Researcher: The target is a mitochondrial protein from Dendrobium, possibly a single domain of it. The site spans a helical surface, with both hydrophobic and positively charged side chains, and the neighboring strands and loops.

Target sequence: MFSFKCNTLINAQLAGSLQSLTVTRPDIAFATNVICQHMHAPTTYDHQLLKRLLRYIKGTLHYGLPLSKGELKLTTYSDADWAADMDERKFVSGFCTYLGSNLILWSVKKQATVARSSTEAEYRALAAATSDVLWLRRLMADFHVPRSQATSIFCDNISTLTLAHNPVFHARTKHIEIDHHFISDRIRHNTIDVSHISSLDQPADILTKPLSATRFSSLRDKLTIC

The starting design is an 81-residue minibinder: EGKFFKIFIKALDEVIEEINEEISDELKREEFKHAFLNIVISILENIEDKNEDFKELIESLKERRLKVLEEILEILKREKQ

Co-folded model of the target and the binder:
């Protein structure tokens, strides 16, 4: 059964496209600080500064894996890193969606709300990924290429999978009850299929990894032109 | 629309035009634009203190990203046939 098991070579290719984007994560953090400094009191020099920043971001992008023309199968990977801030218990969530082998949508976000466990963090990441899959399926239907088969969403947390497939969860899941009903309804209606992937094969881990302090300092030095 | 919005959009559109001039393959060009807009949107969304003009800027960029994604899907649909 191929849907439960990922080929290591296939996951390396998917991770390779995400590595092209995550090489820019230190750029994202530094660019955020530069933009924040200028957004409250813009000047005529801000246009040239923003243009240089945007050109730098453009130059850090790499062409990822060659796109596979004509393949319209959606596959999504979701992950969360609950340990990202143990003191505040805020977590980083991420997902990536491929059309065939083509990375067409991805998201990384530090959540403002507290998660009580890694299972809760991953479940909230799964709900966010599901919402975007539904949106993309609707867009594809508007382009007359509807998806009649369930869209595969992979996550590496067994407890999250158990929760997603249990149609009746009571008081213990009250704090995620809305997300639980949302996900379980989509599974029951065969819109999504939530399956396990080993944490070794999870390409979305790249999106949720903490920034290296050394990488951040190096990028800041290269972009300190203001 | 505030002054920052206009300055940012002007800079963004000029860089997007550079992408249009640098990449002639239509699928590769639109894919590059989509990745570029994704990163720019992520940068803006990670700013903690947002005013309404800033939120409007993010939504404007998301509309641009949507149009690029629609173009990608249209290209793939044509080439599938």

Modeller: All the structures and binding effects here are computed predictions, not experimental findings. Each step is compared with the working design, the best one so far.

Researcher: Do the binder mutations E18S and I43Y improve or worsen binding?

Modeller: They are predicted to worsen it. Binder E18 forms salt bridges with target R55 and K58, while I43 nestles among target I28, A31, T32 and I57. Serine gives up the charge and tyrosine may be too bulky, though the variant has no reliable pose to confirm either idea.

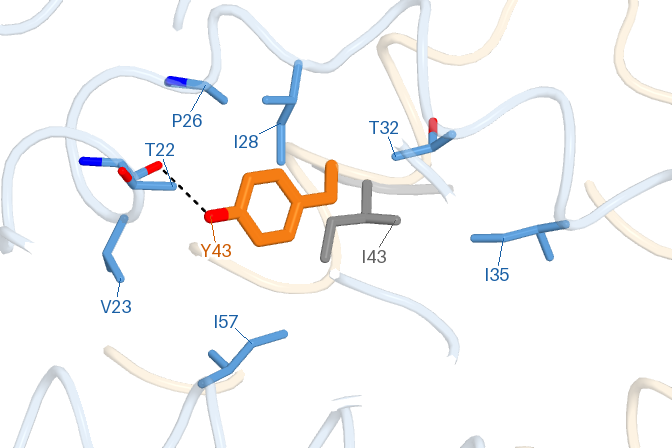
I43Y near target I28, T32 and I57, with the old side chain gray, the new one orange and target residues blue. Each close-up shows one of several predicted models, with close polar atoms joined by dashes; only those that persist from model to model count as bonds in the text.

Researcher: Would N38S with L44P hold the target more firmly?

Modeller: No, less firmly, the model suggests. In binder helix 2, N38 touches target W106 and L44 touches target I35. The new placement is uncertain, but proline lacks the backbone hydrogen a helix needs and may distort it.

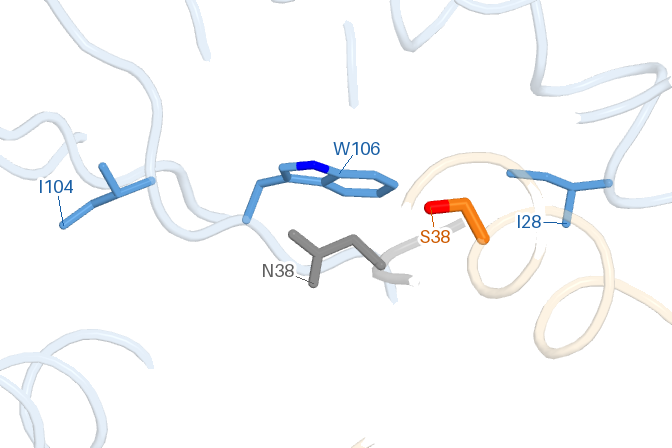
N38S overlaid on the earlier pose, near target I104 and W106.

Researcher: How would you rate F36E with K77L for affinity?

Modeller: Negative, in the prediction. Binder F36 lies against target L54, I57, K58 and L61, whereas K77 only grazes the target. No dependable complex emerges, plausibly because glutamate puts a charge in a largely hydrophobic patch.

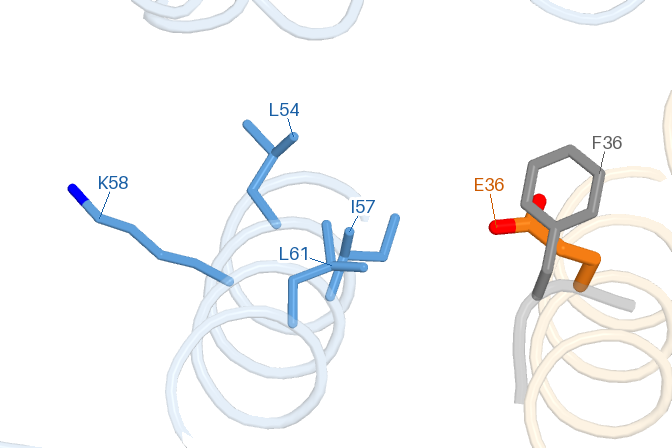
F36E among target L54, I57, K58 and L61.

Researcher: Do E14R and I19F help or hurt?

Modeller: They are expected to hurt binding. In binder helix 1, E14 hydrogen-bonds to target H47 and pairs with target K51, while I19 leans on target K58. Arginine could repel that K51, although the new contacts are unresolved.

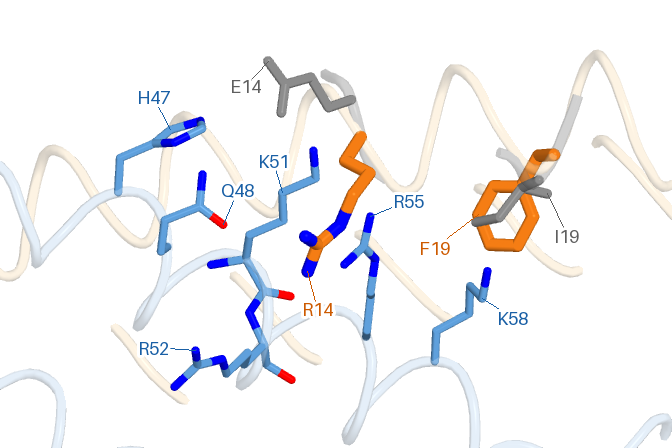
E14R and I19F overlaid on the earlier pose, near target H47, K51 and K58.

Researcher: Is the target held more tightly with E14N and I39L?

Modeller: No, the predicted hold is looser, with no clear pose. Asparagine cannot keep the salt bridge to target K51. Leucine also reshapes a side chain that meets target L21, T24, I57 and W106, so either mutation could be responsible.

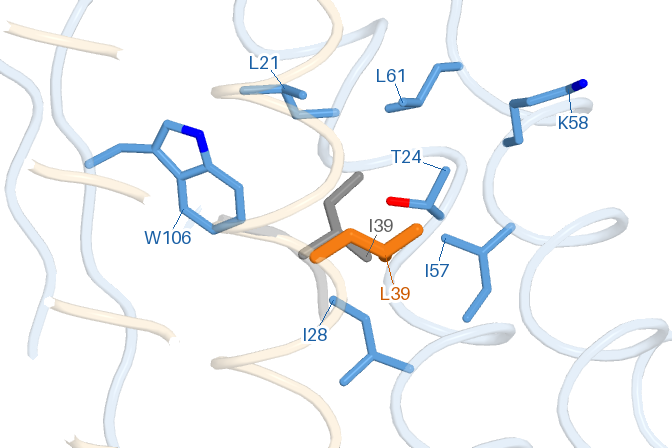
I39L overlaid on the earlier pose, near target L21, T24, I57 and W106.

Researcher: Are I19L and L66V positive, negative or null?

Modeller: Negative for computed affinity. Binder I19 touches target K58, and L66, in helix 3, rests on target W135 and L139. The variant cannot be placed reliably, but shorter valine might fail to reach that pair.

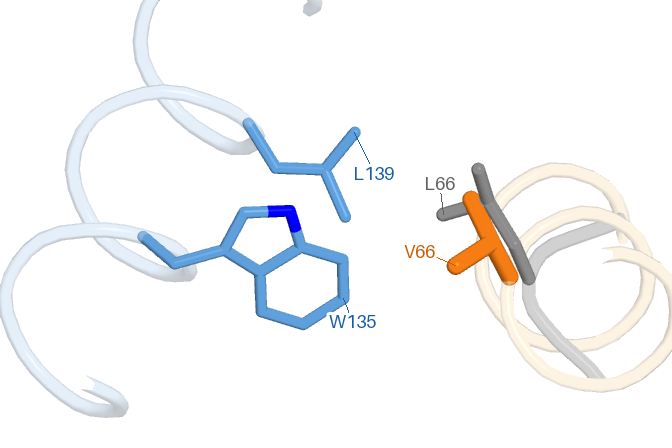
L66V overlaid on the earlier pose, beside target W135 and L139.

Researcher: Does E18A with N38Y strengthen or weaken binding?

Modeller: It weakens predicted binding and leaves the pose uncertain. Alanine cannot pair with target R55 and K58, and tyrosine may crowd target W106, where the smaller asparagine fits.

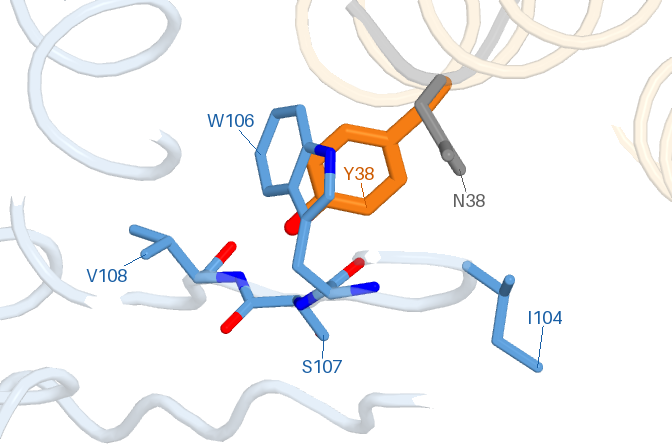
N38Y overlaid on the earlier pose, near target I104, W106 and V108.

Researcher: Do F4Y and N38Q give a firmer grip?

Modeller: No, a weaker one is expected. Binder F4 contacts target M39, and N38 contacts target W106. The mutations add only a hydroxyl and a methylene, and without a trustworthy pose the contacts don't explain the loss.

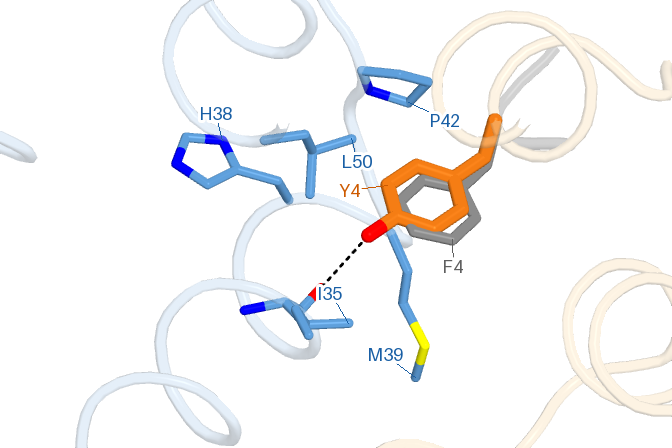
F4Y near target I35, M39 and P42.

Researcher: What is your rating for E18W with E22Y?

Modeller: Negative for modelled affinity, with no settled arrangement. Both binder glutamates pair with target K58, and E18 also reaches target R55. Neutral aromatic rings probably cannot replace that attraction.

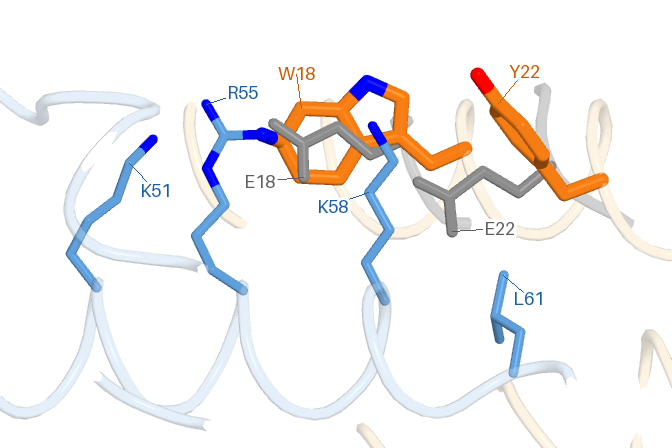
E18W and E22Y near target R55 and K58.

Researcher: Do L73Y and E74H improve or worsen binding?

Modeller: Neither; the prediction looks neutral. The pose shifts, and binder residue 73 trades target L139 and M140 for target L9. Residue 74 loses its faint touch on target F143, and binder L66 and L69 both leave target W135. The contacts don't explain why this costs so little. The starting sequence remains the working design.

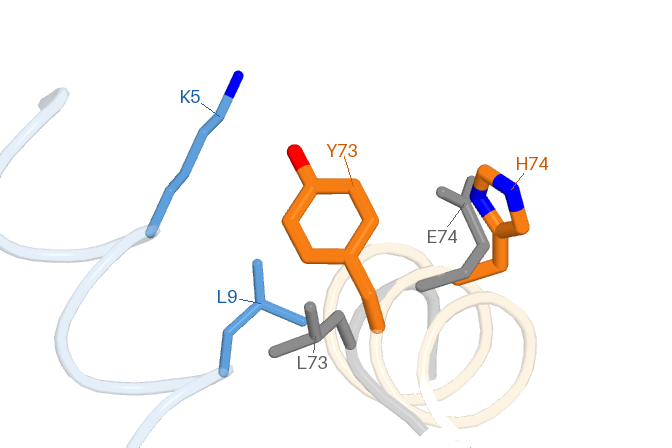
L73Y and E74H near target K5 and L9, with the old binder overlaid on the new pose.

Researcher: Would A11V with I39V bind more firmly?

Modeller: No, less firmly, by prediction. Binder A11 sits against target L50 and K51, where valine may be too large, while I39V trims a side chain touching target L21 and W106. No reliable structure separates the two effects.

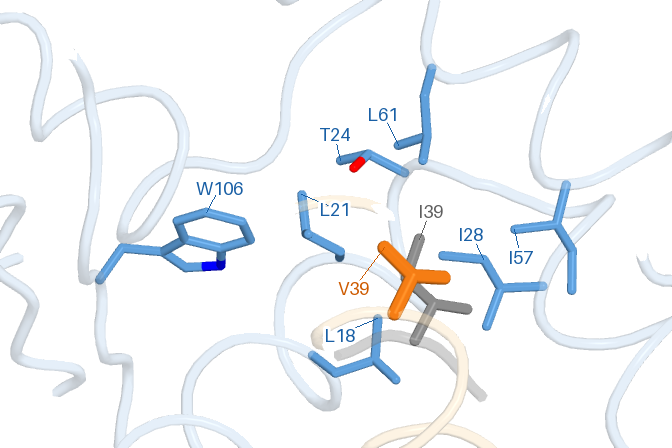
I39V near target L21, I57 and W106.

Researcher: How do H34N and I39N rate for affinity?

Modeller: Positive, the model suggests, and both enter the working design. Binder N34 keeps the hydrogen bond to the backbone of target I104 but loses histidine's packing there. Of isoleucine's partners, N39 retains only target W106. Elsewhere, binder A35 gains target Y63 and V40 gains target I57, while L44 leaves target I35. These exchanges don't clearly explain the gain.

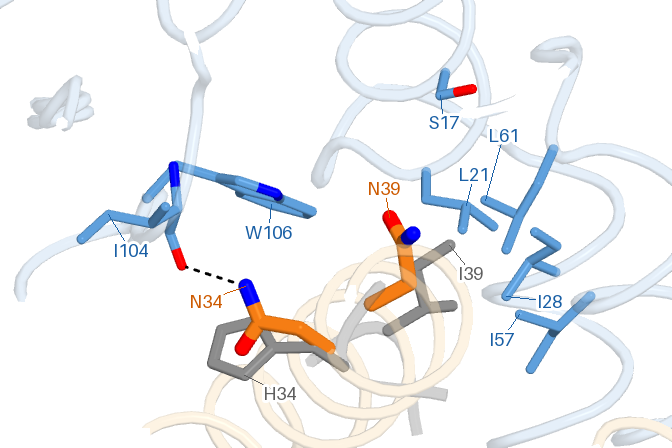
I39N and H34N near target L21, I104 and W106.

Researcher: Do E31L and S42T help or hurt?

Modeller: They help predicted binding, and both are carried forward. Binder residue 31 moves from target Y63 and L67 to target N102. T42 rests against target V108, which serine only brushes. Removing a charge near hydrophobic residues or adding a methyl group could each improve the fit.

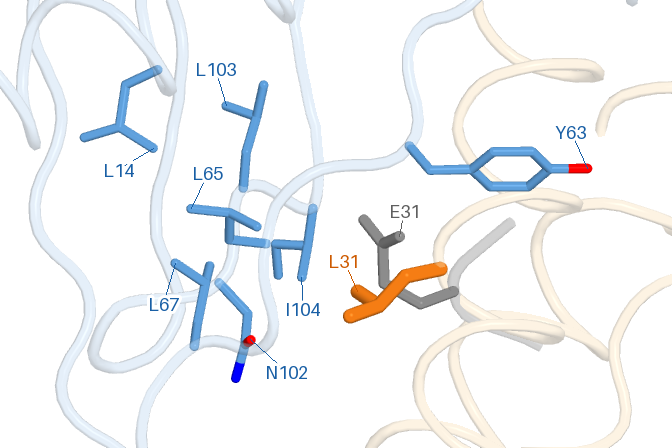
E31L near target Y63, L67 and N102.

Researcher: Do E18L and N46L leave the target more firmly bound?

Modeller: No, far less firmly in the model, with no credible pose. Binder N46 hydrogen-bonds to the backbone of target V108 and K110, and E18 pairs with target R55 and K58. Leucine side chains offer neither interaction, which may explain the drop.

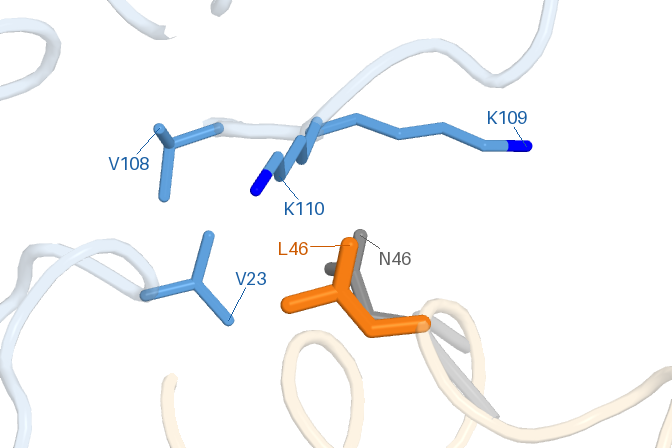
N46L overlaid on the earlier pose, beside target V108, K109 and K110.

Researcher: Are F32K and A35R positive, negative or null?

Modeller: Strongly negative for predicted affinity. Binder F32 lies on target K58, L61 and Y63, and A35 tucks against target L61 and W106. The new geometry is uncertain, but long, positive side chains could crowd this patch and repel target K58.

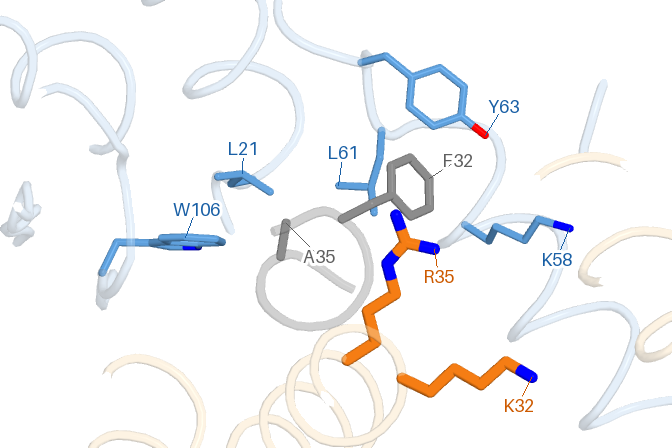
A35R and F32K overlaid on the earlier pose, near target K58, L61, Y63 and W106.

Researcher: Does K28R with F54I improve or worsen binding?

Modeller: It greatly improves predicted binding, and both mutations join the working design. Binder residue 28 moves from target P66 to L67, while I54 keeps the contact with target M39. Binder N39 now hydrogen-bonds to the backbone of target L21, A35 reaches that same leucine, and F4 gains target I35. The benefit may come from this wider settling, so neither mutation gets sole credit.

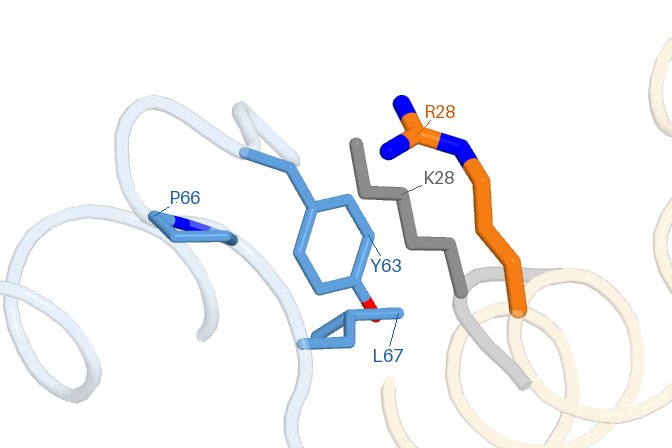
K28R near target Y63, P66 and L67.

Researcher: Would L31K with N46Y tighten the hold?

Modeller: No, it is predicted to be far looser. Binder residue 31 trades target N102 for L67. Y46 hydrogen-bonds to target R25 but loses the bonds to the backbone of target V108 and K110, and binder E48 comes near the like-charged target E88. Lost bonds and repulsion could both contribute.

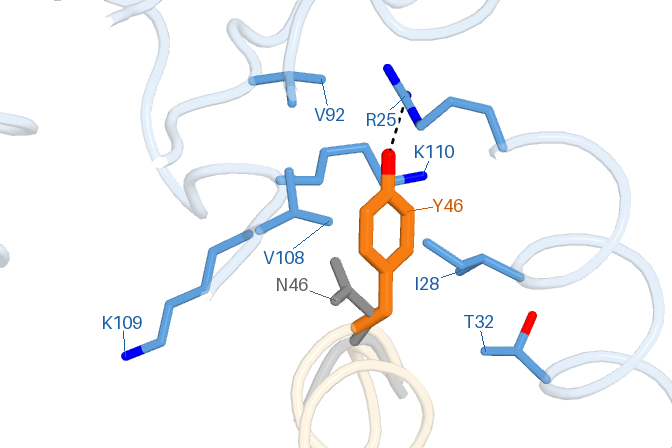
N46Y near target R25, V108, K109 and K110.

Researcher: How would you rate I19E with L69F?

Modeller: Strongly negative for computed affinity. Binder I19 rests on target K58, and L69 on target W135 and L139. Glutamate may sacrifice packing along the lysine, or phenylalanine may fit poorly, but no dependable pose settles it.

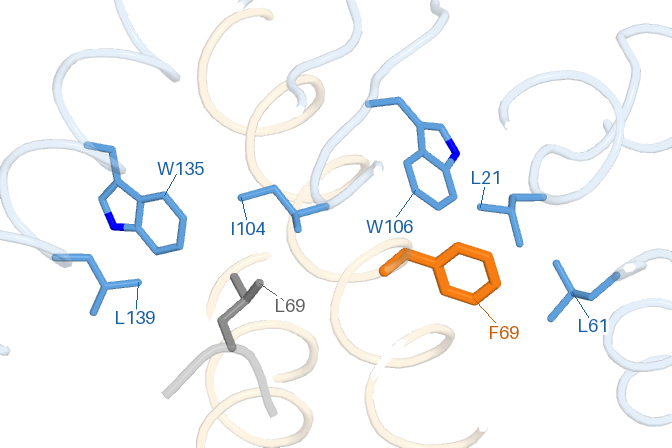
L69F overlaid on the earlier pose, near target W135 and L139.

Researcher: Which design is best overall?

Modeller: The one carrying K28R, E31L, H34N, I39N, S42T and F54I. It is predicted to bind far better than the start, with a confidently modelled interface.

Its sequence: EGKFFKIFIKALDEVIEEINEEISDELRRELFKNAFLNNVITILENIEDKNEDIKELIESLKERRLKVLEEILEILKREKQ

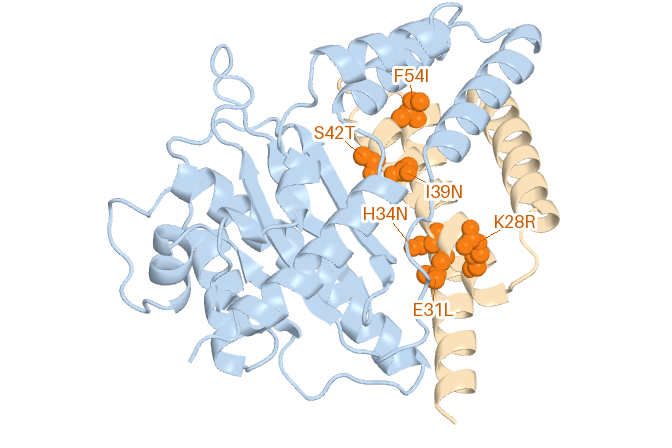
The final complex, with the target pale blue, the binder pale orange and the changed side chains as orange spheres.

Researcher: What does this target want from a binder?

Modeller: The predictions favor glutamates at binder positions 14, 18 and 22, facing target K51, R55 and K58. They favor hydrophobic F4, F32, F36 and I43, small alanines at 11 and 35, and leucines at 66 and 69 against target W135 and L139. Binder asparagines at 34, 38, 39 and 46 supply hydrogen bonds to the target's backbone, and R28, L31, T42 and I54 complete the preferred set.

Because the mutations come in pairs, individual preferences remain inferences. Still, the predictions argue against removing those salt bridges, charging the hydrophobic patch, putting proline in helix 2, or replacing binder N38 or N46 with bulkier side chains.